A methionine on a β-strand of the target, an ACT domain-containing protein from Clostridium, sits near the middle of the site explored here. Beside the strand lies a helix bearing more methionines and other nonpolar side chains, followed by a polar, charged stretch.

Target sequence: MEKVVNVNFNQGMDSMVRVLNYLRRKEIDVKSVNMEKVNGNDITVSISFHESVSEDKILSHFRKLYDVKDIQMM

The binder is a nanobody, numbered sequentially rather than by an antibody scheme.

Starting sequence: QVQLVESGGGLVQAGGSLRLSCVVSGSTFSTNIMGWYRQAPGKQRELVAAIASNGNAGYVDSVKGRFTISKDNAKKTVYLQMNSLKPEDTADYFCNLFDLSSYNGQVWGQGTQVTVSS

This is the structural model for those sequences.
């Protein structure tokens, strides 16, 4: 079963792009990205990862990032 | 190589409608997140609408109820239907794609000008 996080970004789509590029550089495979809410700079996004990606690895990376305002495992 | 080509801009009177198109080449398309941005003279480029791989769409408050973003996966095309246009909507409109499988990440089109006269 894929792992899904719900992420709120600080600076809208620009923050989302920086985070996705970061994850790619760390070789963390992202399966898909779905937008839940877009309101100016307030953007909330659902990011799914392949089953093989560790939940602990996902959380540890996201919690360090300035661009991430809030994160919740689904 | 991913390329985006916008079309459908032009001059329209206030209250009118336009449909912008963005044709994507060189991408898997269906797994990407896409959006429309606009930039008025002397202003920063701003997000207008975005659509995710599952078809969920989001809009900024200033266009909600007037603009609709949609996509056609078979034609690899993203649309922006703009209704009830106002002079404030005058800007260059840019298609944007985030390619999850690409090193570059974001791809931008050249833009299409929309001018709304009163």
């Amino acid at each position: 079963m894929e792992k899904v996080v719900n992420v709120n970004f600080n600076q809208g789509m620009d923050s989302m792009v920086r985070v996705l590029n970061y994850l790619r550089r760390k070789e963390i495979d992202v399966k898909s990205v779905n937008m839940e809410k877009v309101n100016g700079n307030d953007i909330t996004v659902s990011i799914s990862f392949h089953e093989s990606v560790s939940e602990d690895k996902i959380l540890s990376h996201f919690r360090k990032l300035y661009d991430v305002k809030d994160i919740q495992m689904m | 190589q991913v390329q985006l080509v916008e079309s459908g801009g032009g001059l329209v009177q206030a209250g009118g409608s336009l449909r912008l198109s963005c044709v994507v080449s060189g991408s898997t398309f269906s797994t990407n997140i896409m959006g429309w941005y606009r930039q008025a003279p002397g202003k920063q480029r701003e997000l207008v609408a975005a659509i995710a791989s599952n078809g969920n769409a989001g809009y900024v408050d200033s266009v909600k109820g007037r603009f609709t973003i949609s996509k056609d996966n078979a034609k690899k095309t993203v649309y922006l239907q703009m209704n009830s246009l106002k002079p404030e909507d005058t800007a260059d409109y840019f298609c944007n794609l985030f390619d999850l499988s690409s090193y570059n990440g974001q791809v931008w089109g050249q833009g299409t000008q929309v001018t709304v006269s009163s």

All structures here are models, and every effect on binding is predicted from them, not measured. At the start, the binder's Ile33 in CDR1 lies against the target's Met13, Met16 and Met35. CDR2 follows the strand at Asn34 and Met35, while CDR3 reaches Val17, Leu20, Arg24, Ser32 and Val33. Swaps always refer to the binder, and each mutant is built on and compared with the current lead.

## Mutant 1: S53Y and L100H

S53Y in CDR2 with L100H in CDR3 is predicted to be damaging. Ser53 only grazes the target's Val33 and Asn34, while Leu100 rests on Ser32 and Val33. The mutant has no reliable pose. Tyrosine may crowd the strand, or polar histidine may replace leucine poorly, but the pair cannot be separated.

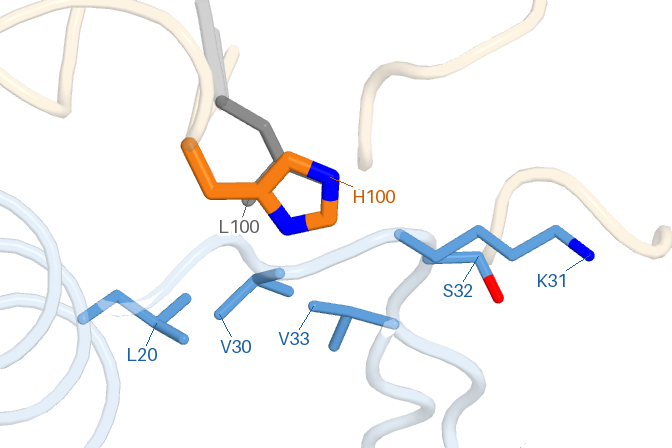
L100H overlaid on the earlier pose near target Leu20, Ser32 and Val33, with the old side chain gray, the new one orange and target residues blue. Here and below, any dashes link polar atoms that lie close in one sampled model; only those that persist from model to model count as bonds in the text.

## Mutant 2: G58H

The CDR2 swap G58H is predicted to be damaging. Gly58 makes only glancing contact with the target's Val38, and the histidine version cannot be placed with confidence. A polar ring may be a poor partner for this nonpolar neighbor.

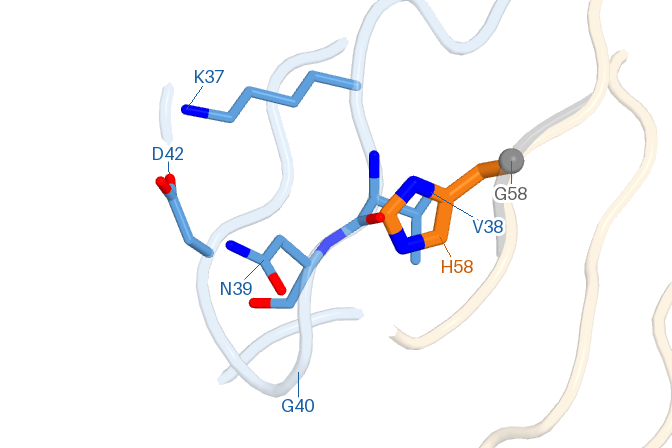
G58H overlaid on the earlier pose near target Lys37, Val38 and Gly40.

## Mutant 3: A52S and Q106N

Together, A52S in CDR2 and Q106N in CDR3 are predicted to be damaging. Ala52 sits against the target's Asn34 and Met35, and Gln106 against Val17. Serine adds polarity without extra nonpolar surface, and asparagine shortens the reach toward the helix. With no dependable pose, either could be responsible.

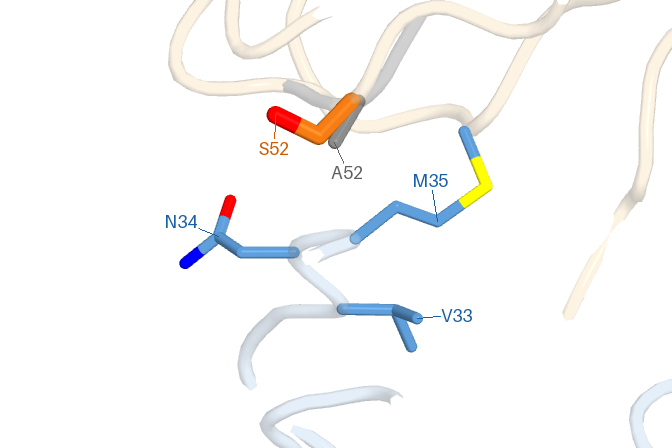
A52S overlaid on the earlier pose beside target Val33, Asn34 and Met35.

## Mutant 4: I33H

In CDR1, I33H is predicted to be damaging. Ile33 nestles among the target's Met13, Met16 and Met35, whereas the mutant finds no convincing placement. Methionines offer little to histidine's ring nitrogens, so burying them here is probably costly.

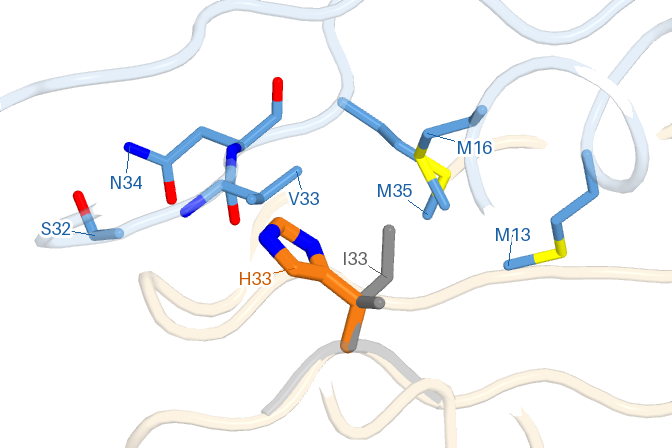
I33H overlaid on the earlier pose among target Met13, Met16 and Met35.

## Mutant 5: A52T

A52T in CDR2 is predicted to be advantageous and becomes the current lead. Thr52 keeps alanine's contacts with the target's Asn34 and Met35, adds Val33, and hydrogen-bonds to the Met35 backbone. Threonine plausibly suits a strand edge because it offers both a methyl for packing and a hydroxyl for the exposed backbone.

The pose also shifts. The binder's Asn54 and Asn56 gain hydrogen bonds to that same backbone, and Asn56 leans on Met35. Meanwhile Ile33, Tyr37 and Gln106 let go of the target's Met35, Met13 and Val17, respectively.

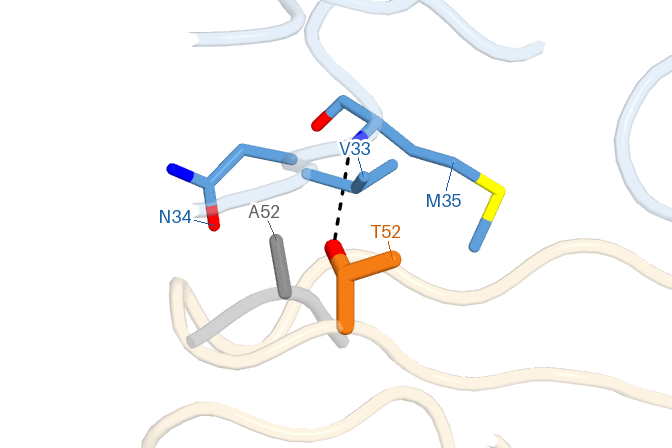
A52T beside target Val33, Asn34 and Met35.

## Mutant 6: G58W

G58W in CDR2 is predicted to be advantageous, and it is carried forward. Where glycine merely skims the target's Met13, Met35 and Val38, Trp58 presses against them, reaches Ile43 and hydrogen-bonds to the Gly40 backbone. The broad indole appears to fill a vacant hydrophobic space. Histidine, tried before the pose shifted, is smaller and more polar.

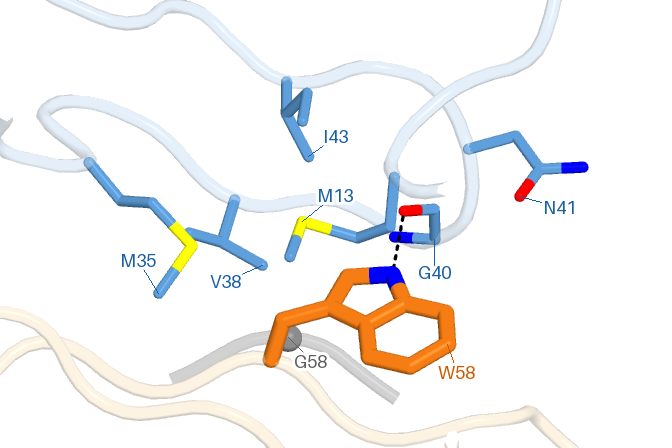
G58W with target Met13, Met35, Val38, Gly40 and Ile43.

## Mutant 7: F98N and L100P

The CDR3 pair F98N and L100P is predicted to be severely damaging. In the current lead, Phe98 lies on the target's Leu20 and Asn21, and Leu100 on Val30 and Val33. No trustworthy pose emerges for the mutant. Both swaps remove nonpolar surface, and proline may also distort the loop.

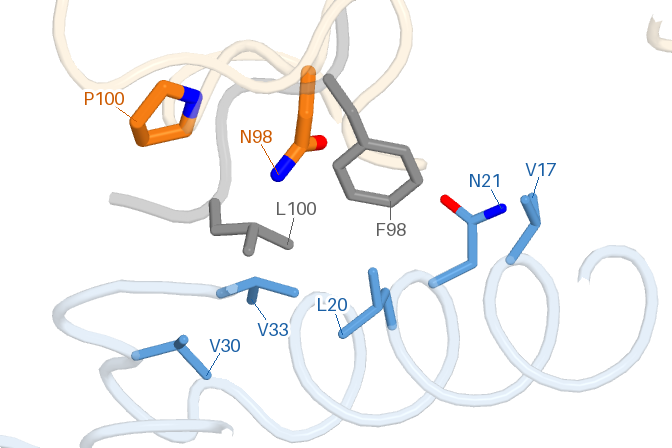
F98N and L100P overlaid on the earlier pose near target Leu20, Asn21, Val30 and Val33.

## Mutant 8: W58L and F98I

Combining W58L in CDR2 with F98I in CDR3 is predicted to be damaging. Leu58 keeps the target's Met35, Val38 and Ile43 and adds Lys37, but loses Met13 and the Gly40 hydrogen bond. Ile98 trades Leu20 and Asn21 for Val17.

The binder moves, bringing its Ala50, Tyr103 and Gln106 onto the target's Met35, Arg25 and Val17, respectively. Thr52, however, loses Val33, Asn34 and its backbone hydrogen bond. That weakened hold on the strand may explain the result, whichever swap causes it.

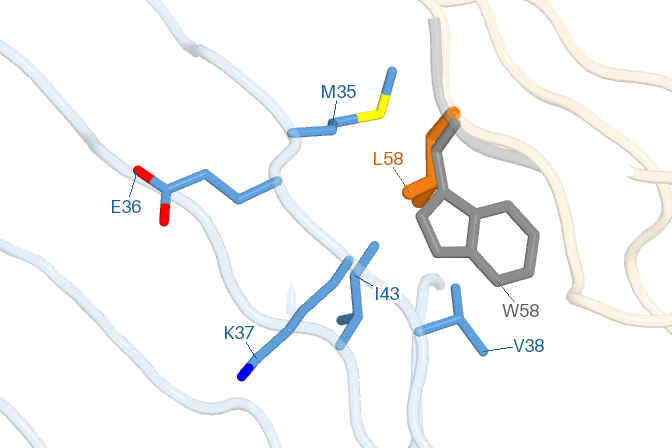
W58L near target Met35, Lys37, Val38 and Ile43, with the old binder overlaid on the new pose.

## Mutant 9: I33F and S102D

I33F in CDR1 with S102D in CDR3 is predicted to be advantageous, so both join the current lead. Ile33 by now contacts only the target's Val33, whereas Phe33 spreads across Met13, Met16, Val17 and Leu20 on the helix. Neither Ser102 nor Asp102 touches the target consistently. A nonpolar ring on a nonpolar surface is the likelier explanation, though the swaps are not tested separately.

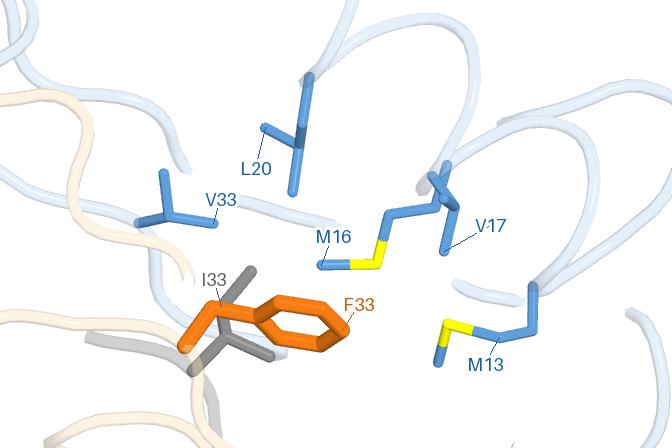
I33F among target Met13, Met16, Val17, Leu20 and Val33.

## Mutant 10: S53T

Small as it is, S53T in CDR2 is predicted to be strongly damaging. Ser53 brushes the target's Val33 and Asn34, and the threonine mutant has no reliable pose. Such light contacts do not explain the loss, although this spot may lack room for anything larger than serine.

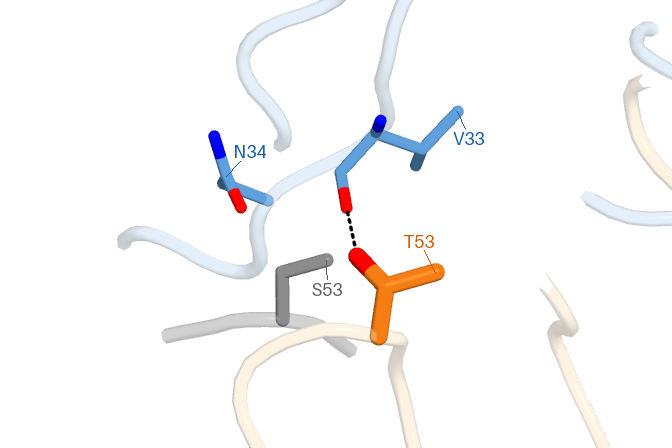
S53T beside target Val33 and Asn34.

## Mutant 11: A50Y and S101I

A50Y in CDR2 plus S101I in CDR3 is predicted to be very damaging. Ala50 just reaches the target's Met13 and Met35, and Ser101 just reaches Val30. The mutant cannot be positioned confidently. Tyrosine might compete for space that the binder's Phe33 and Trp58 already occupy, but isoleucine could also contribute.

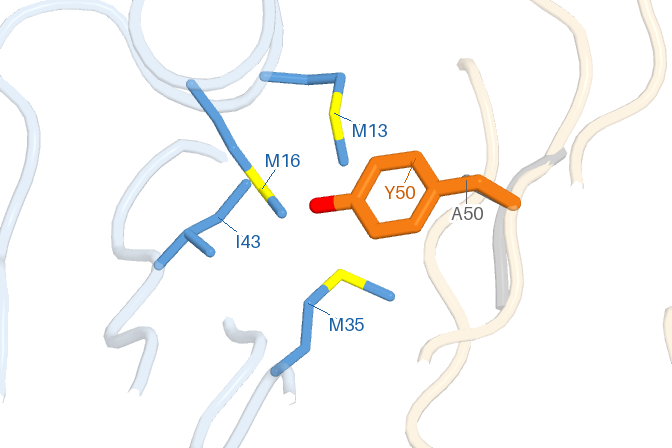
A50Y overlaid on the earlier pose near target Met13, Met16, Met35 and Ile43.

## Mutant 12: T52A

The CDR2 reversion T52A is predicted to be highly damaging. Alanine still meets the target's Asn34 and Met35 but gives up the Val33 packing and the hydrogen bond to the Met35 backbone. The binder's Ser53 gains hydrogen bonds to the Val33 backbone, and Phe33 exchanges Val17 for Met35, evidently without compensating. This single swap confirms threonine's predicted value in the improved interface.

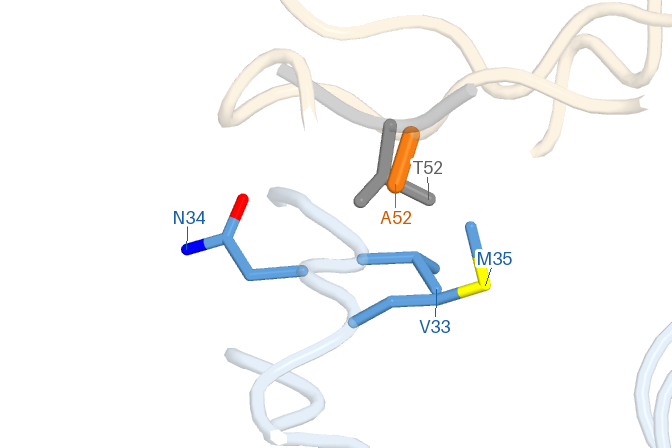
T52A beside target Val33, Asn34 and Met35.

## Mutant 13: N56Y and G105W

N56Y in CDR2 and G105W in CDR3 are jointly predicted to be severely damaging. Asn56 rests on the target's Met35 and hydrogen-bonds to its backbone, while Gly105 skirts Arg24. No credible pose remains. Tyrosine probably cannot reproduce the short amide's bond, and tryptophan may crowd or reshape CDR3.

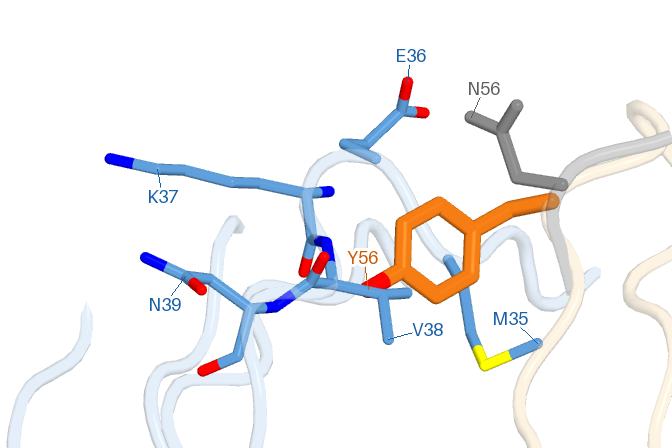
N56Y overlaid on the earlier pose along target Met35 to Asn39.

## Mutant 14: S101K

S101K in CDR3 is predicted to be damaging. Ser101 lightly touches the target's Val30, while Lys101 finds no lasting partner. The contacts say little about why, though a positive charge near the target's Lys31 may be unfavorable.

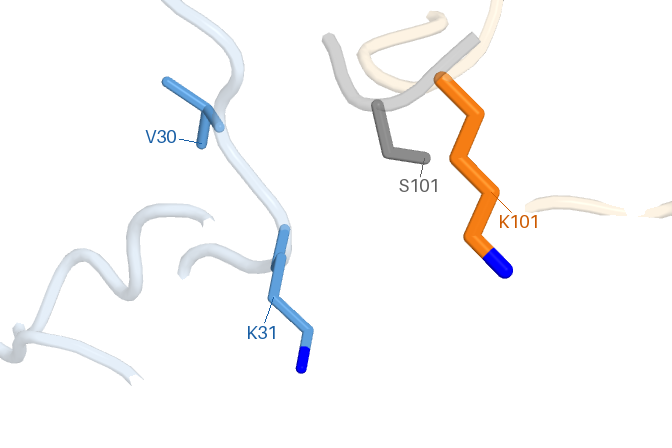
S101K near target Val30 and Lys31.

## Mutant 15: F33Y

In CDR1, F33Y is predicted to be strongly damaging. Phe33 covers the target's Met13, Met16, Val17 and Leu20, and adding just a hydroxyl leaves no dependable pose. As with histidine earlier, this surface seems unable to accommodate a polar group on the ring.

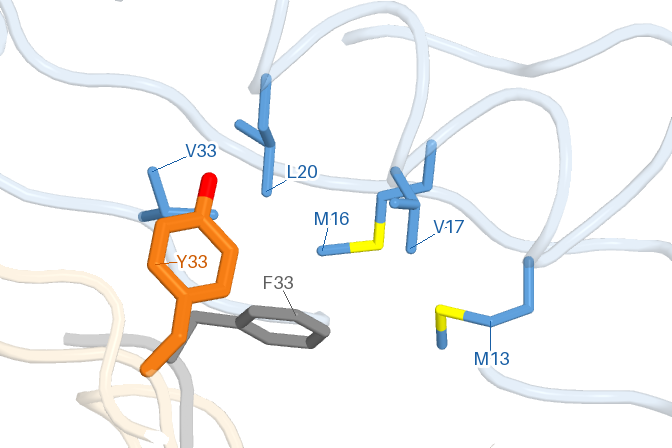
F33Y overlaid on the earlier pose among target Met13, Met16, Val17, Leu20 and Val33.

## Mutant 16: F98Y

F98Y in CDR3 is predicted to be damaging. Tyr98 keeps phenylalanine's packing on the target's Leu20 and Asn21, and adds hydrogen bonds to their backbones and to the Asn21 side chain. The binder's Tyr103 also gains a backbone hydrogen bond to Arg24. These gains do not explain the outcome. Perhaps they fail to repay the cost of stripping water from the hydroxyl.

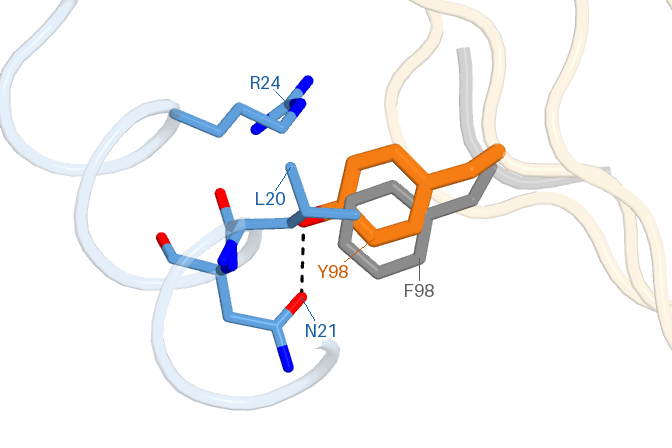
F98Y beside target Leu20, Asn21 and Arg24.

## Mutant 17: F98L and Y103P

The CDR3 pair F98L and Y103P is predicted to be advantageous, and both enter the current lead. Leu98 keeps the target's Asn21 but releases Leu20. Pro103 preserves tyrosine's contact with Glu27 and adds a hydrogen bond from its backbone to Arg24. Proline may stiffen the loop in a useful shape, or leucine may fit more easily beside the helix. Neither can be credited alone.

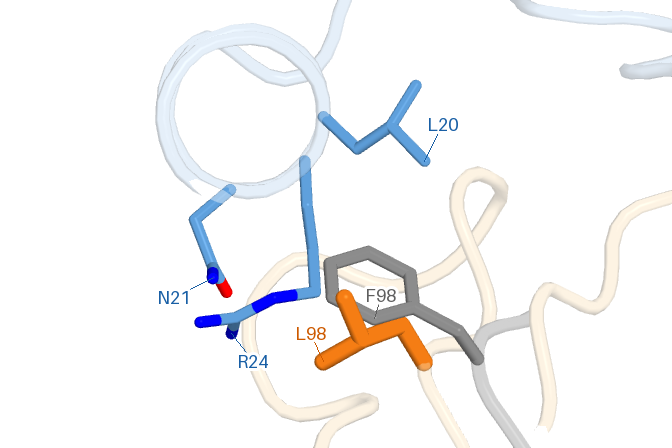
F98L beside target Leu20, Asn21 and Arg24.

## Mutant 18: A57F and P103N

A57F in CDR2 with P103N in CDR3 is predicted to be very damaging. Ala57 sits at the fringe of the target's Met35 and Val38, and Pro103 engages Arg24 and Glu27. The mutant has no convincing placement. Extra bulk between the binder's Asn56 and Trp58, a looser CDR3, or both could be the cause.

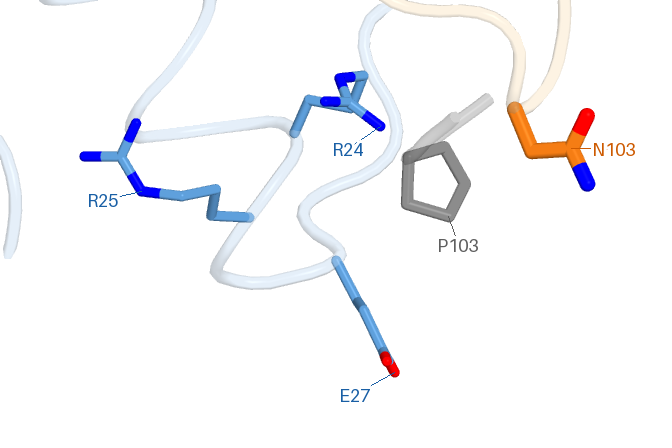
P103N near target Arg24, Arg25 and Glu27.

## Mutant 19: A57I and D99Q

Pairing A57I in CDR2 with D99Q in CDR3 is predicted to be highly damaging. Ala57 has only marginal contact with the target's Met35 and Val38, as does Asp99 with Arg24. The mutant cannot be placed reliably. Enlarging position 57 again accompanies a loss, but removing a negative charge near the arginine could matter too.

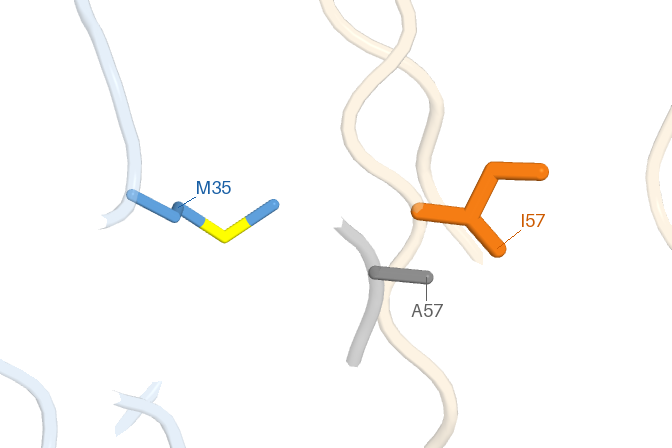
A57I beside target Met35.

## The resulting design

The best design overall is mutant 17, which carries I33F, A52T, G58W, F98L, S102D and Y103P. It is predicted to bind far better than the starting nanobody, and its interface is modelled with confidence.

Final sequence: QVQLVESGGGLVQAGGSLRLSCVVSGSTFSTNFMGWYRQAPGKQRELVAAITSNGNAWYVDSVKGRFTISKDNAKKTVYLQMNSLKPEDTADYFCNLLDLSDPNGQVWGQGTQVTVSS

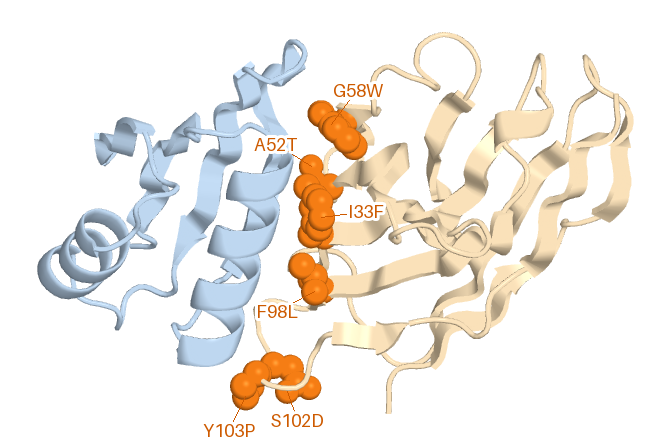
The whole final complex, with the target pale blue, the binder pale orange and side chains that differ from the start as orange spheres.

## What this target wants

The predictions favor nonpolar cover for the target's hydrophobic face. The binder's Phe33 lies over Met13, Met16, Val17 and Leu20, and Trp58 over Met13, Met35, Val38 and Ile43. Leu100 adds packing on Leu20, Val30 and Val33, and framework Leu47 on Met13.

Along the strand, they favor compact polar side chains. The binder's Thr52, Asn54 and Asn56 all hydrogen-bond to the target's Met35 backbone, with the firmest evidence for threonine. Ser53 bonds to the target's Asn34, and the binder's Ser30 pairs backbone to backbone with Val33. At the polar end of the helix, the favored combination is the binder's Leu98 against Asn21 and Pro103 against Arg24 and Glu27.

The models argue against polar rings at binder positions 33 and 98, histidine at 58, lysine at 101, alanine at 52 and enlarging Ser53. Bulk at 50, 56, 57 and 105 also looks risky, though it appears only in paired swaps. Added size is favored chiefly where it reaches uncovered nonpolar surface while keeping CDR2 bonded to the strand.